The target was the nucleoside diphosphate kinase regulator from Pseudomonadota. Its site was mostly helical, running from His17 to Ile47, with a nonpolar patch of Leu21, Ala28, Pro32 and Phe39 set among polar residues such as Glu25, Arg29, Thr36, Gln40 and Glu43.

Target sequence: MIDEFAKPDVAVPQSDHARLLRLAETLARRNPDLATQLFQELERAEILPDDTDRSIVRMGSTLDYETGNGDTRSVTLVFPSDENISLGQVSVLTPVGVALLGLSAGSQMDWHTRDGRTQRLKVTRIDSQPTPVSDPVMAGATASSSAQAN

The starting design, a 94-residue minibinder, met this site mainly with side chains from its five strands.

Starting sequence: QRFFYLEDVEISPERALRLLERLLRLEPGREREIRRRREPGRSFMASARRGGMKIFIYVSDREDLFLSIRNPPRRLESRIDRAVEDEVREVRRQ

The two are predicted to dock like this:
Amino acid sequence: MIDEFAKPDVAVPQSDHARLLRLAETLARRNPDLATQLFQELERAEILPDDTDRSIVRMGSTLDYETGNGDTRSVTLVFPSDENISLGQVSVLTPVGVALLGLSAGSQMDWHTRDGRTQRLKVTRIDSQPTPVSDPVMAGATASSSAQAN
Amino acid sequence: QRFFYLEDVEISPERALRLLERLLRLEPGREREIRRRREPGRSFMASARRGGMKIFIYVSDREDLFLSIRNPPRRLESRIDRAVEDEVREVRRQ
């Protein structure tokens, strides 16, 4: 088994790709496993112009998705500083957020939970007007002492 | 899993790929898969696996190194650490 997720194609606007790379860099020390997951999605993503008219889940997108049991959820994908679950603002640094990143409407994503069950998400609708988001991770990232093995 | 995050390494993508290949050679058997990607700017990503061992490497625009090794055989852990440390030391001497 190569990865724990079924992997539809993903596409990410160039500015999102750059910001998400820096986010993954800031995460690398304190959550290297999640950073690796985010890096690997960015490694395989198609990079699009920022003014693309393609319908993909980008930073700031509001979208609907269905779960495997047919429930529908609406969320807005945001950077961590804008997370607000009661308003449906879900951070890209969550399992659901990483899974939704870069998907097209109609795409399905399967992934395996730790107990071995398969979960399914299907993006059914993406709003055409993403909310502008700031890049809160540009500030304050500093060099520190060299990292060591675990 | 093993993770290395090293600032101020200034490692080129070519040297990062050689490190990746060196780490793969520590596990006997046939190389199964290598993927690589240059990003806009100077950053670079590559991943590979052999057997159950999976390796991911990222070099930032500032040439900082992030390395993730999943499922390293326990017998190789010290050799992995040494290979990474030796490569970083060599790069920093330049």

All structures and binding outcomes here were predicted by computer, and none was measured. Each variant carried replacements in the binder and was compared with the baseline, the best design up to that point.

The first variant combined R36L and F56I, with essentially no change in predicted binding. Binder position 36 made no lasting contact in either form. Isoleucine at 56 lay against the target's Phe39 and Gln40 as phenylalanine had, suggesting that an aromatic ring was dispensable there. The starting design remained the baseline.

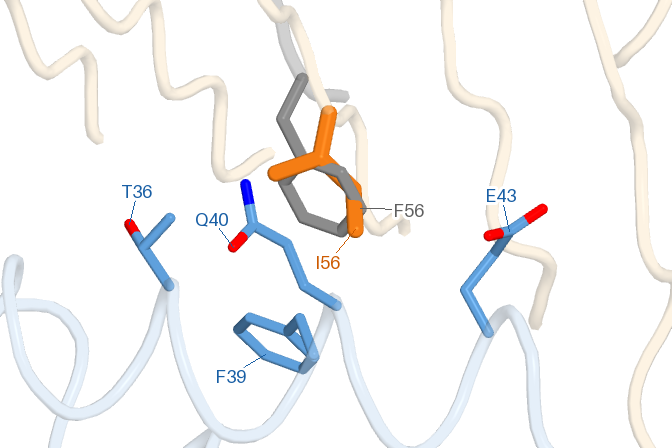
F56I beside target Thr36, Phe39, Gln40 and Glu43, with the old side chain gray, the new one orange and target residues blue, as in the other close-ups. Here and below, any dashes link polar atoms that lie close in one sampled model; only those that persist from model to model count as bonds in the text.

With Y5D and R49F installed, the design was predicted to be an inferior binder. The binder's Tyr5 had rested on target Ala28 and Arg29, which the short aspartate hardly reached. Position 49 stayed clear of the target, so the lost packing was the likelier cause, although the pair was not separated. Neither replacement was kept.

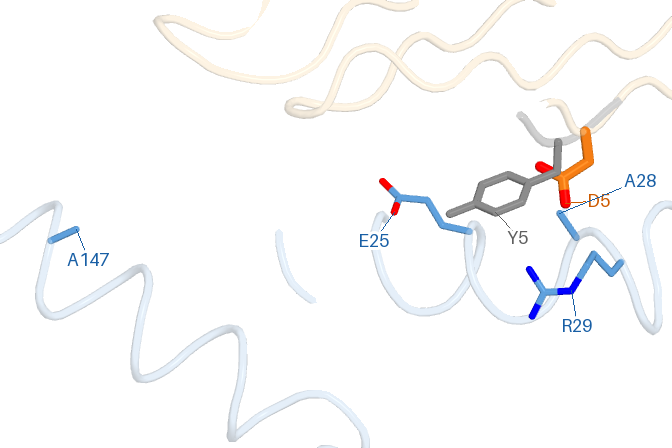
Y5D with target Glu25, Ala28 and Arg29.

Predicted affinity after E7R, R37W and S60D was greatly reduced, and the variant was discarded. The binder's Arg37 had hydrogen-bonded to the backbone of target Glu43 and Ala45, an arrangement tryptophan would struggle to copy. Binder Glu7 had touched Ser144 in the target's tail, and Ser60 had grazed target Glu25, an unfavorable neighbor for aspartate. No reliable bound arrangement emerged, so these remained possible explanations only.

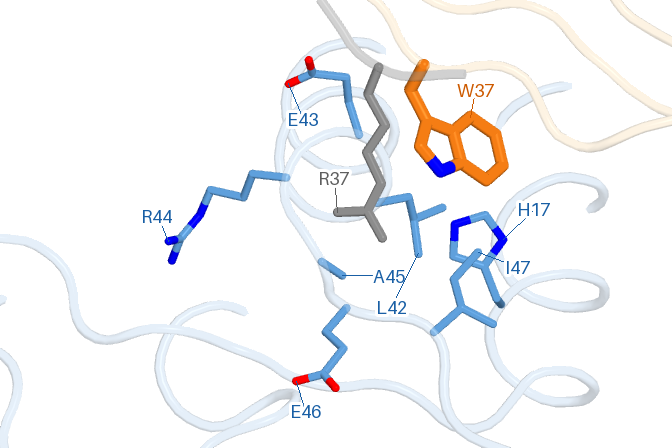
R37W with target His17, Glu43, Ala45 and Ile47.

Together, R2E, F66W and D81Q made the design bind worse in the model and were dropped. Tryptophan at 66 kept the phenylalanine's contacts with target Ala28, Pro32 and Phe39 but lost Thr36. The new Glu2 brought a like charge near target Asp33, while position 81 stayed off the interface. The binder shifted and its Phe3 left target Pro32 and Asp33, perhaps because of the larger ring, the repulsion or both.

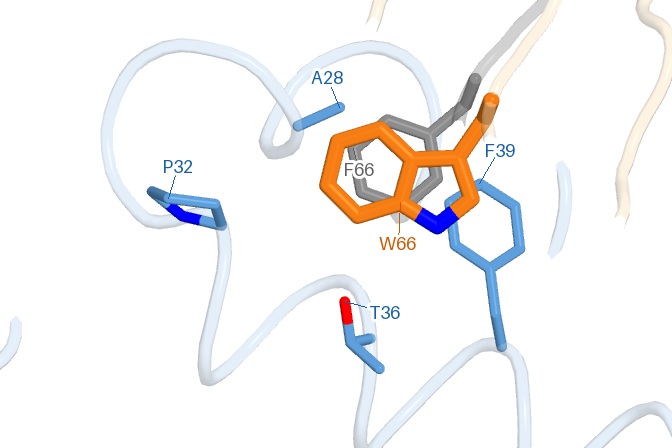
F66W with target Ala28, Pro32, Thr36 and Phe39.

M45N and F66M were expected to weaken binding severely, and the baseline stood. The binder's Met45 had covered target Leu21, Leu42 and Glu43, whereas the shorter, polar asparagine only brushed His17 and Leu21. As the binder shifted, methionine at 66 settled on target Ala24, Glu25 and Phe39, leaving Ala28, Pro32 and Thr36. Two well-fitted nonpolar side chains had gone at once, and either loss could have mattered.

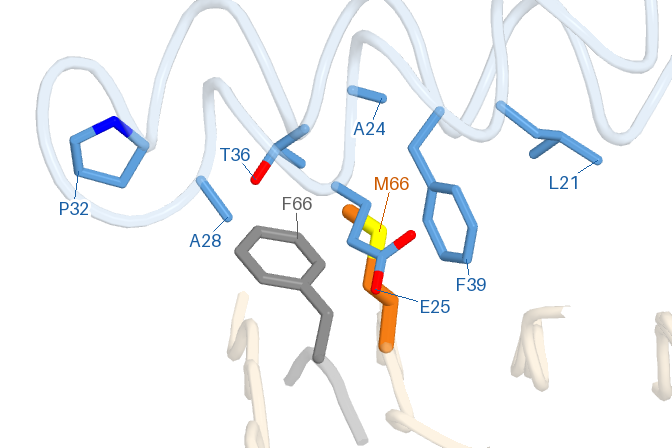
F66M with target Ala24, Glu25, Ala28, Pro32, Thr36 and Phe39.

The variant carrying Y5E, R49Y and R70K underperformed the baseline in predicted binding and was set aside. Glutamate at 5 retained the packing on target Ala28 and Arg29, and added a salt bridge and a hydrogen bond to that arginine. Binder positions 49 and 70 had no stable contacts before or after. These contacts did not explain the decline. An exposed ion pair may repay little of the cost of shedding water, but both variants with an acid at 5 also had an aromatic residue at 49.

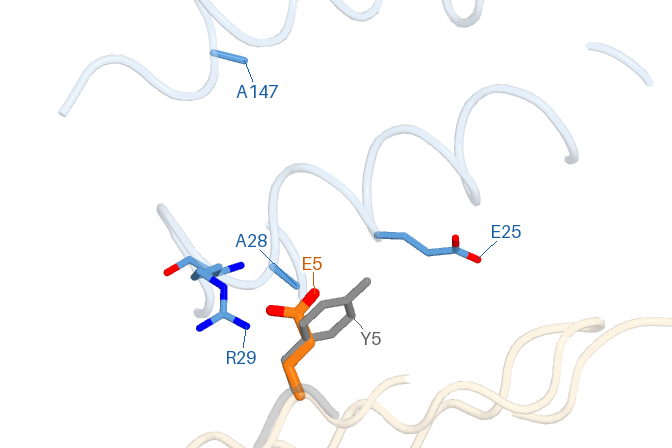
Y5E with target Glu25, Ala28 and Arg29.

For Q1S and F56L, the predicted change in binding was an increase. Leucine at 56 preserved the packing on target Phe39 and Gln40, while serine at 1 gave up the glutamine's hydrogen bonds to target Asp33 and Asn150. Leucine may have fitted more comfortably than the ring, and bonds from a mobile chain end may have been worth little, but the contacts offered no clear reason for the gain. This variant became the baseline.

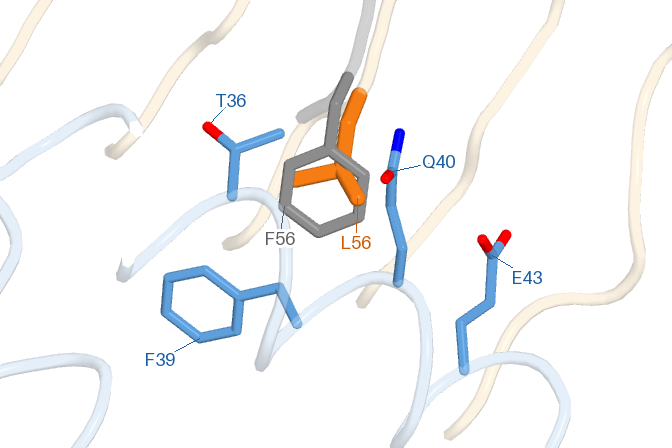
F56L with target Thr36, Phe39, Gln40 and Glu43.

Installing M45Y and L56N gave a far inferior binder by prediction, and neither was retained. The binder's Met45 and Leu56 had both rested on target Phe39. In the different orientation that the variant adopted, its Tyr45 lay on target His17 and Leu21, and its Asn56 hydrogen-bonded to target Glu43. The new polar contact apparently could not make up for withdrawing both side chains from the aromatic ring.

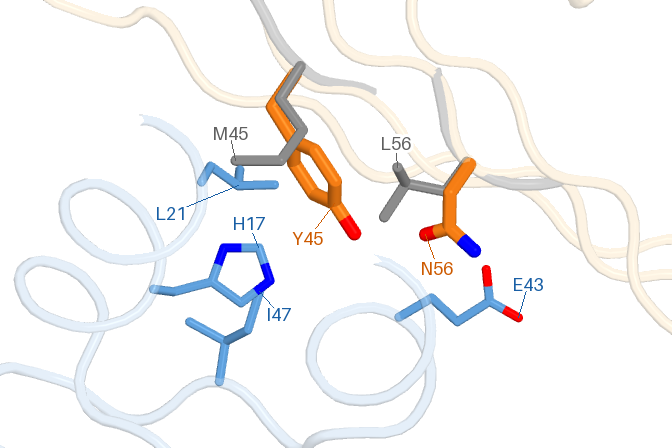
M45Y and L56N with target His17, Leu21, Glu43 and Ile47, the old binder overlaid on the new pose.

After F3L, Y5W and R35H, computed affinity was reduced, so the baseline was kept. Leucine at 3 held target Pro32 but no longer reached Asp33. Tryptophan at 5 covered the same target residues as tyrosine, and histidine at 35 scarcely met target Glu43, against which arginine had lain. The binder's Phe66 also traded target Pro32 for Thr36. Several small losses of fit may have added up.

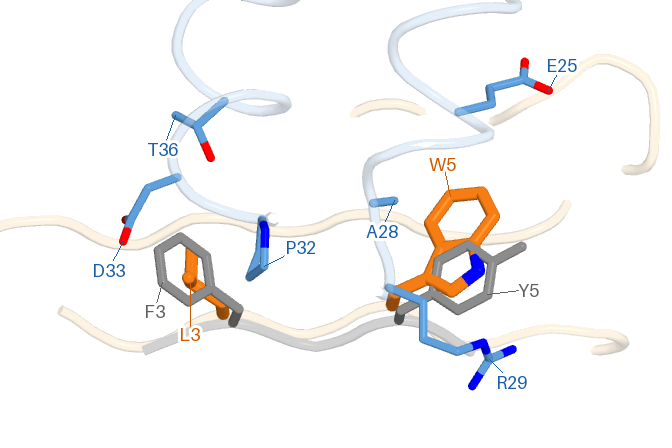
F3L and Y5W with target Ala28, Arg29, Pro32 and Asp33.

S47T and F66L made the modelled binder hold the target much less well and were rejected. The binder's Ser47 had hydrogen-bonded to target Glu43, whereas threonine merely leaned on it despite also having a hydroxyl. Leucine at 66 kept target Phe39 but lost Ala28 and Pro32. As with tryptophan and methionine, it seemed unable to reproduce the span of phenylalanine, though the lost hydrogen bonding could have mattered as much.

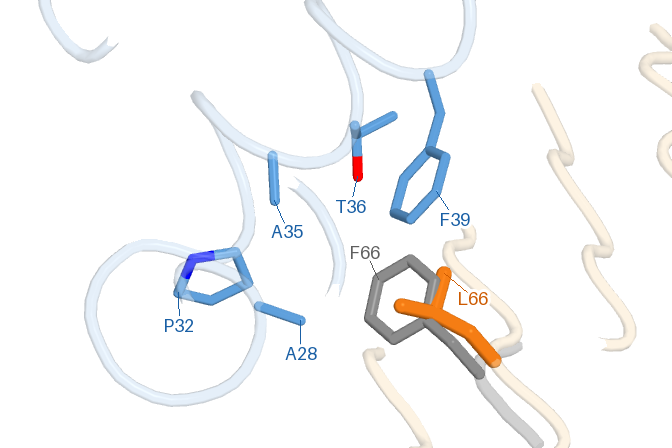
F66L with target Ala28, Pro32, Thr36 and Phe39.

R35Q and R70S were expected to leave binding about unchanged and were not adopted. Glutamine at 35 loosened the arginine's contact with target Glu43, and serine at 70 lost a marginal approach to target Gln40. Neither arginine appeared essential, even against this rather acidic surface.

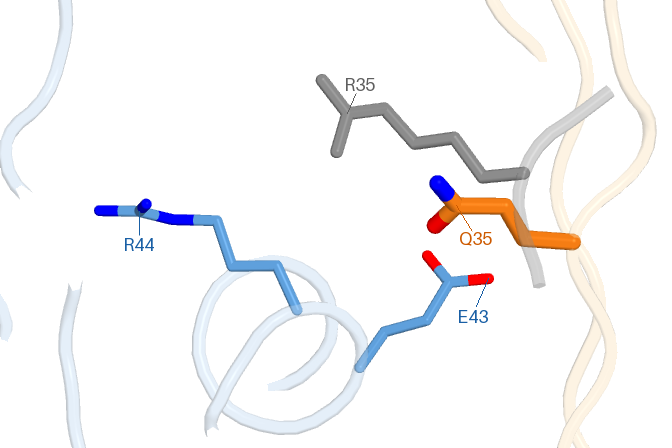
R35Q with target Glu43 and Arg44.

With E39L, S43K and R70Q, the design was predicted to outperform the baseline, which it replaced. The binder's Glu39, hydrogen-bonded to target His17 at the start, no longer had a steady partner, and leucine now rested against that ring. Lysine at 43 lay on target Leu21, presumably through its long hydrocarbon stem, where serine had hardly reached. Glutamine at 70 turned a glancing contact with target Gln40 into a hydrogen bond. Each added something at the rim of the site, but their shares of the gain were unknown.

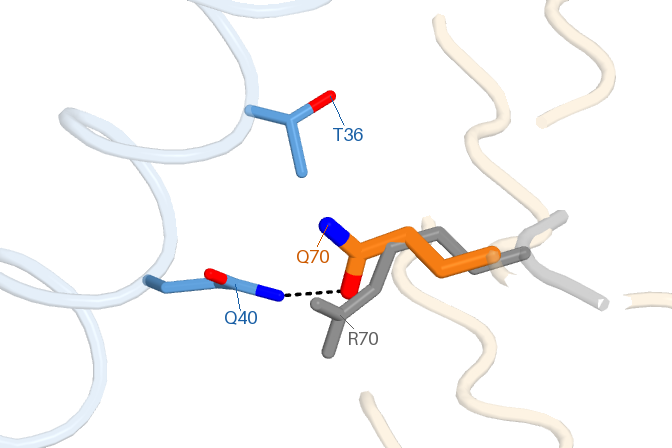
R70Q with target Thr36 and Gln40.

F3M and Y58K brought a large decrease in predicted binding and were not carried forward. Methionine at 3 kept the contacts with target Pro32 and Asp33. The binder's Tyr58 had covered target Leu21, Glu25 and Phe39 while hydrogen-bonding to Glu25. Lysine formed a salt bridge with that glutamate and still touched Phe39, but left Leu21, and other binder contacts with target His17 and Gln40 lapsed. Charge pairing seemed a poor substitute for a ring that could both pack and hydrogen-bond.

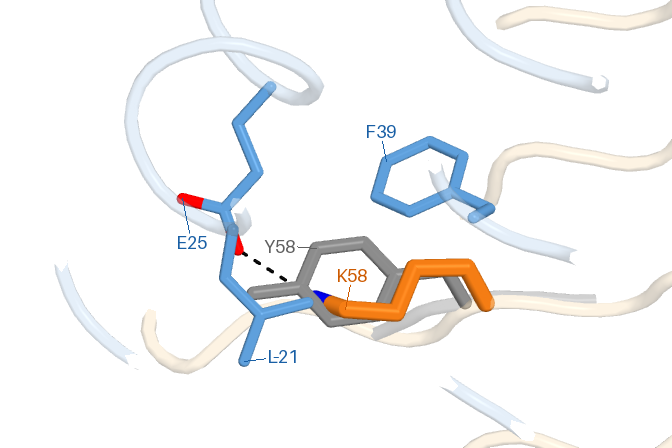
Y58K with target Leu21, Glu25 and Phe39.

Bearing F3L, R35H and Y58E, the next variant was computed to be a much poorer binder and was also dropped. No dependable complex was obtained, so its contacts could not be read. F3L and R35H had already appeared in a variant with a milder predicted loss, which cast suspicion on Y58E. Glutamate would have removed the ring and put a negative charge beside target Glu25.

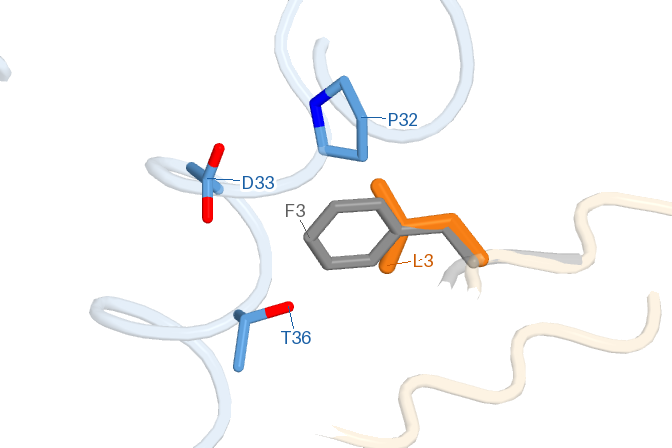
F3L with target Pro32, Asp33 and Thr36, the variant overlaid on the earlier design's pose.

Predicted affinity was essentially unchanged after R25A, K54R and S78P, and the baseline stayed. Positions 25 and 78 lay in the binder's helices, without stable target contacts. Lysine at 54 had just grazed target Gln40, and arginine came near the like-charged target Lys7 at no evident net cost.

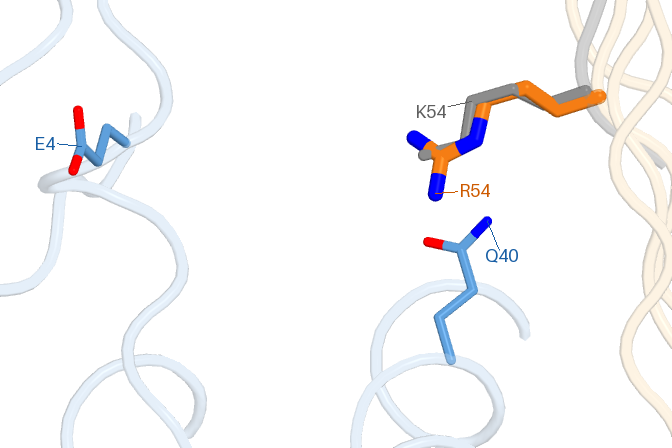
K54R with target Glu4 and Gln40.

E27L and P28E made the design bind no differently in the model and were left out. Both lay in a binder loop away from the target. A hydrogen bond involving the backbone between binder Ser47 and target Glu43 disappeared, suggesting that this particular bond was dispensable.

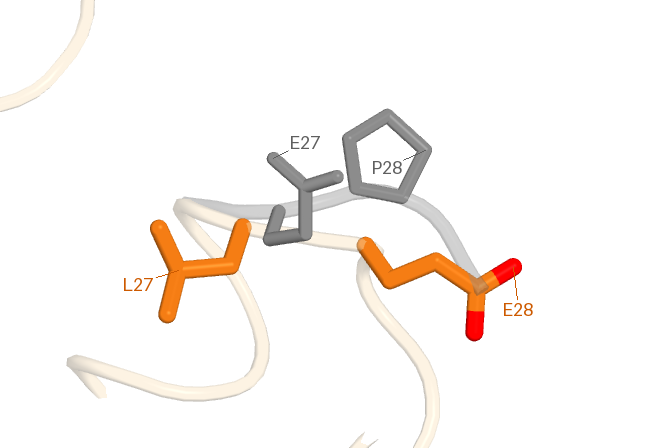
E27L and P28E, with no target residue near enough to be drawn.

I34V, K54R and E63R were likewise expected neither to strengthen nor to weaken binding, and were not kept. Binder positions 34 and 63 had no lasting target contacts, and arginine at 54 only skimmed target Gln40, as lysine had. The interface probably had little opportunity to sense these replacements.

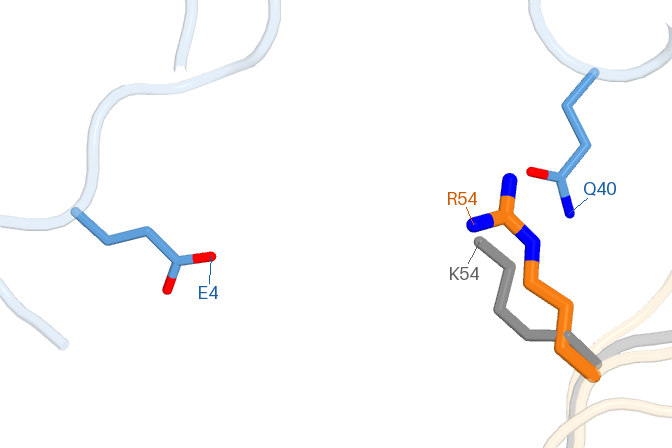
K54R in this variant, with target Glu4 and Gln40.

The best design overall carried Q1S, E39L, S43K, F56L and R70Q. It was predicted to bind better than the starting design, and its interface was modelled with confidence.

Final sequence: SRFFYLEDVEISPERALRLLERLLRLEPGREREIRRRRLPGRKFMASARRGGMKILIYVSDREDLFLSIQNPPRRLESRIDRAVEDEVREVRRQ

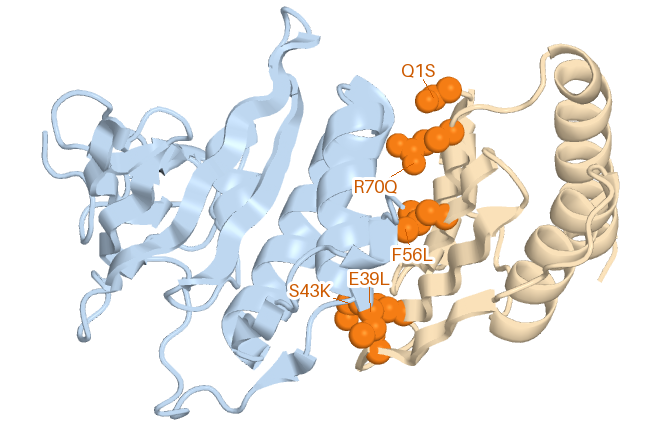
The whole final complex, with the target pale blue, the binder pale orange and side chains that differ from the start as orange spheres.

Because replacements always came in groups, the preferences of single positions remained inferences. The predictions favored close nonpolar cover of target Phe39 by the binder's Met45, Leu56, Tyr58 and Phe66. Position 56 accepted an aliphatic side chain, whereas 58 seemed to need a ring with a hydroxyl for target Glu25, and 66 a phenylalanine reaching target Ala28 and Pro32. Binder Phe3 and Tyr5 extended this cover to target Asp33 and Arg29.

Around that core, the favored design placed Arg37 at the backbone of target Glu43 and Ala45, Ser47 at target Glu43, Ser68 at target Thr36 and Gln70 at target Gln40, all as hydrogen-bonding partners. Its Leu39 and Lys43 added packing on target His17 and Leu21. The predictions disfavored variants that resized Phe66, put asparagine at 45 or 56, or traded either interface tyrosine for a charged residue, even when a salt bridge resulted. Variants confined to positions with little or no target contact made no appreciable predicted difference.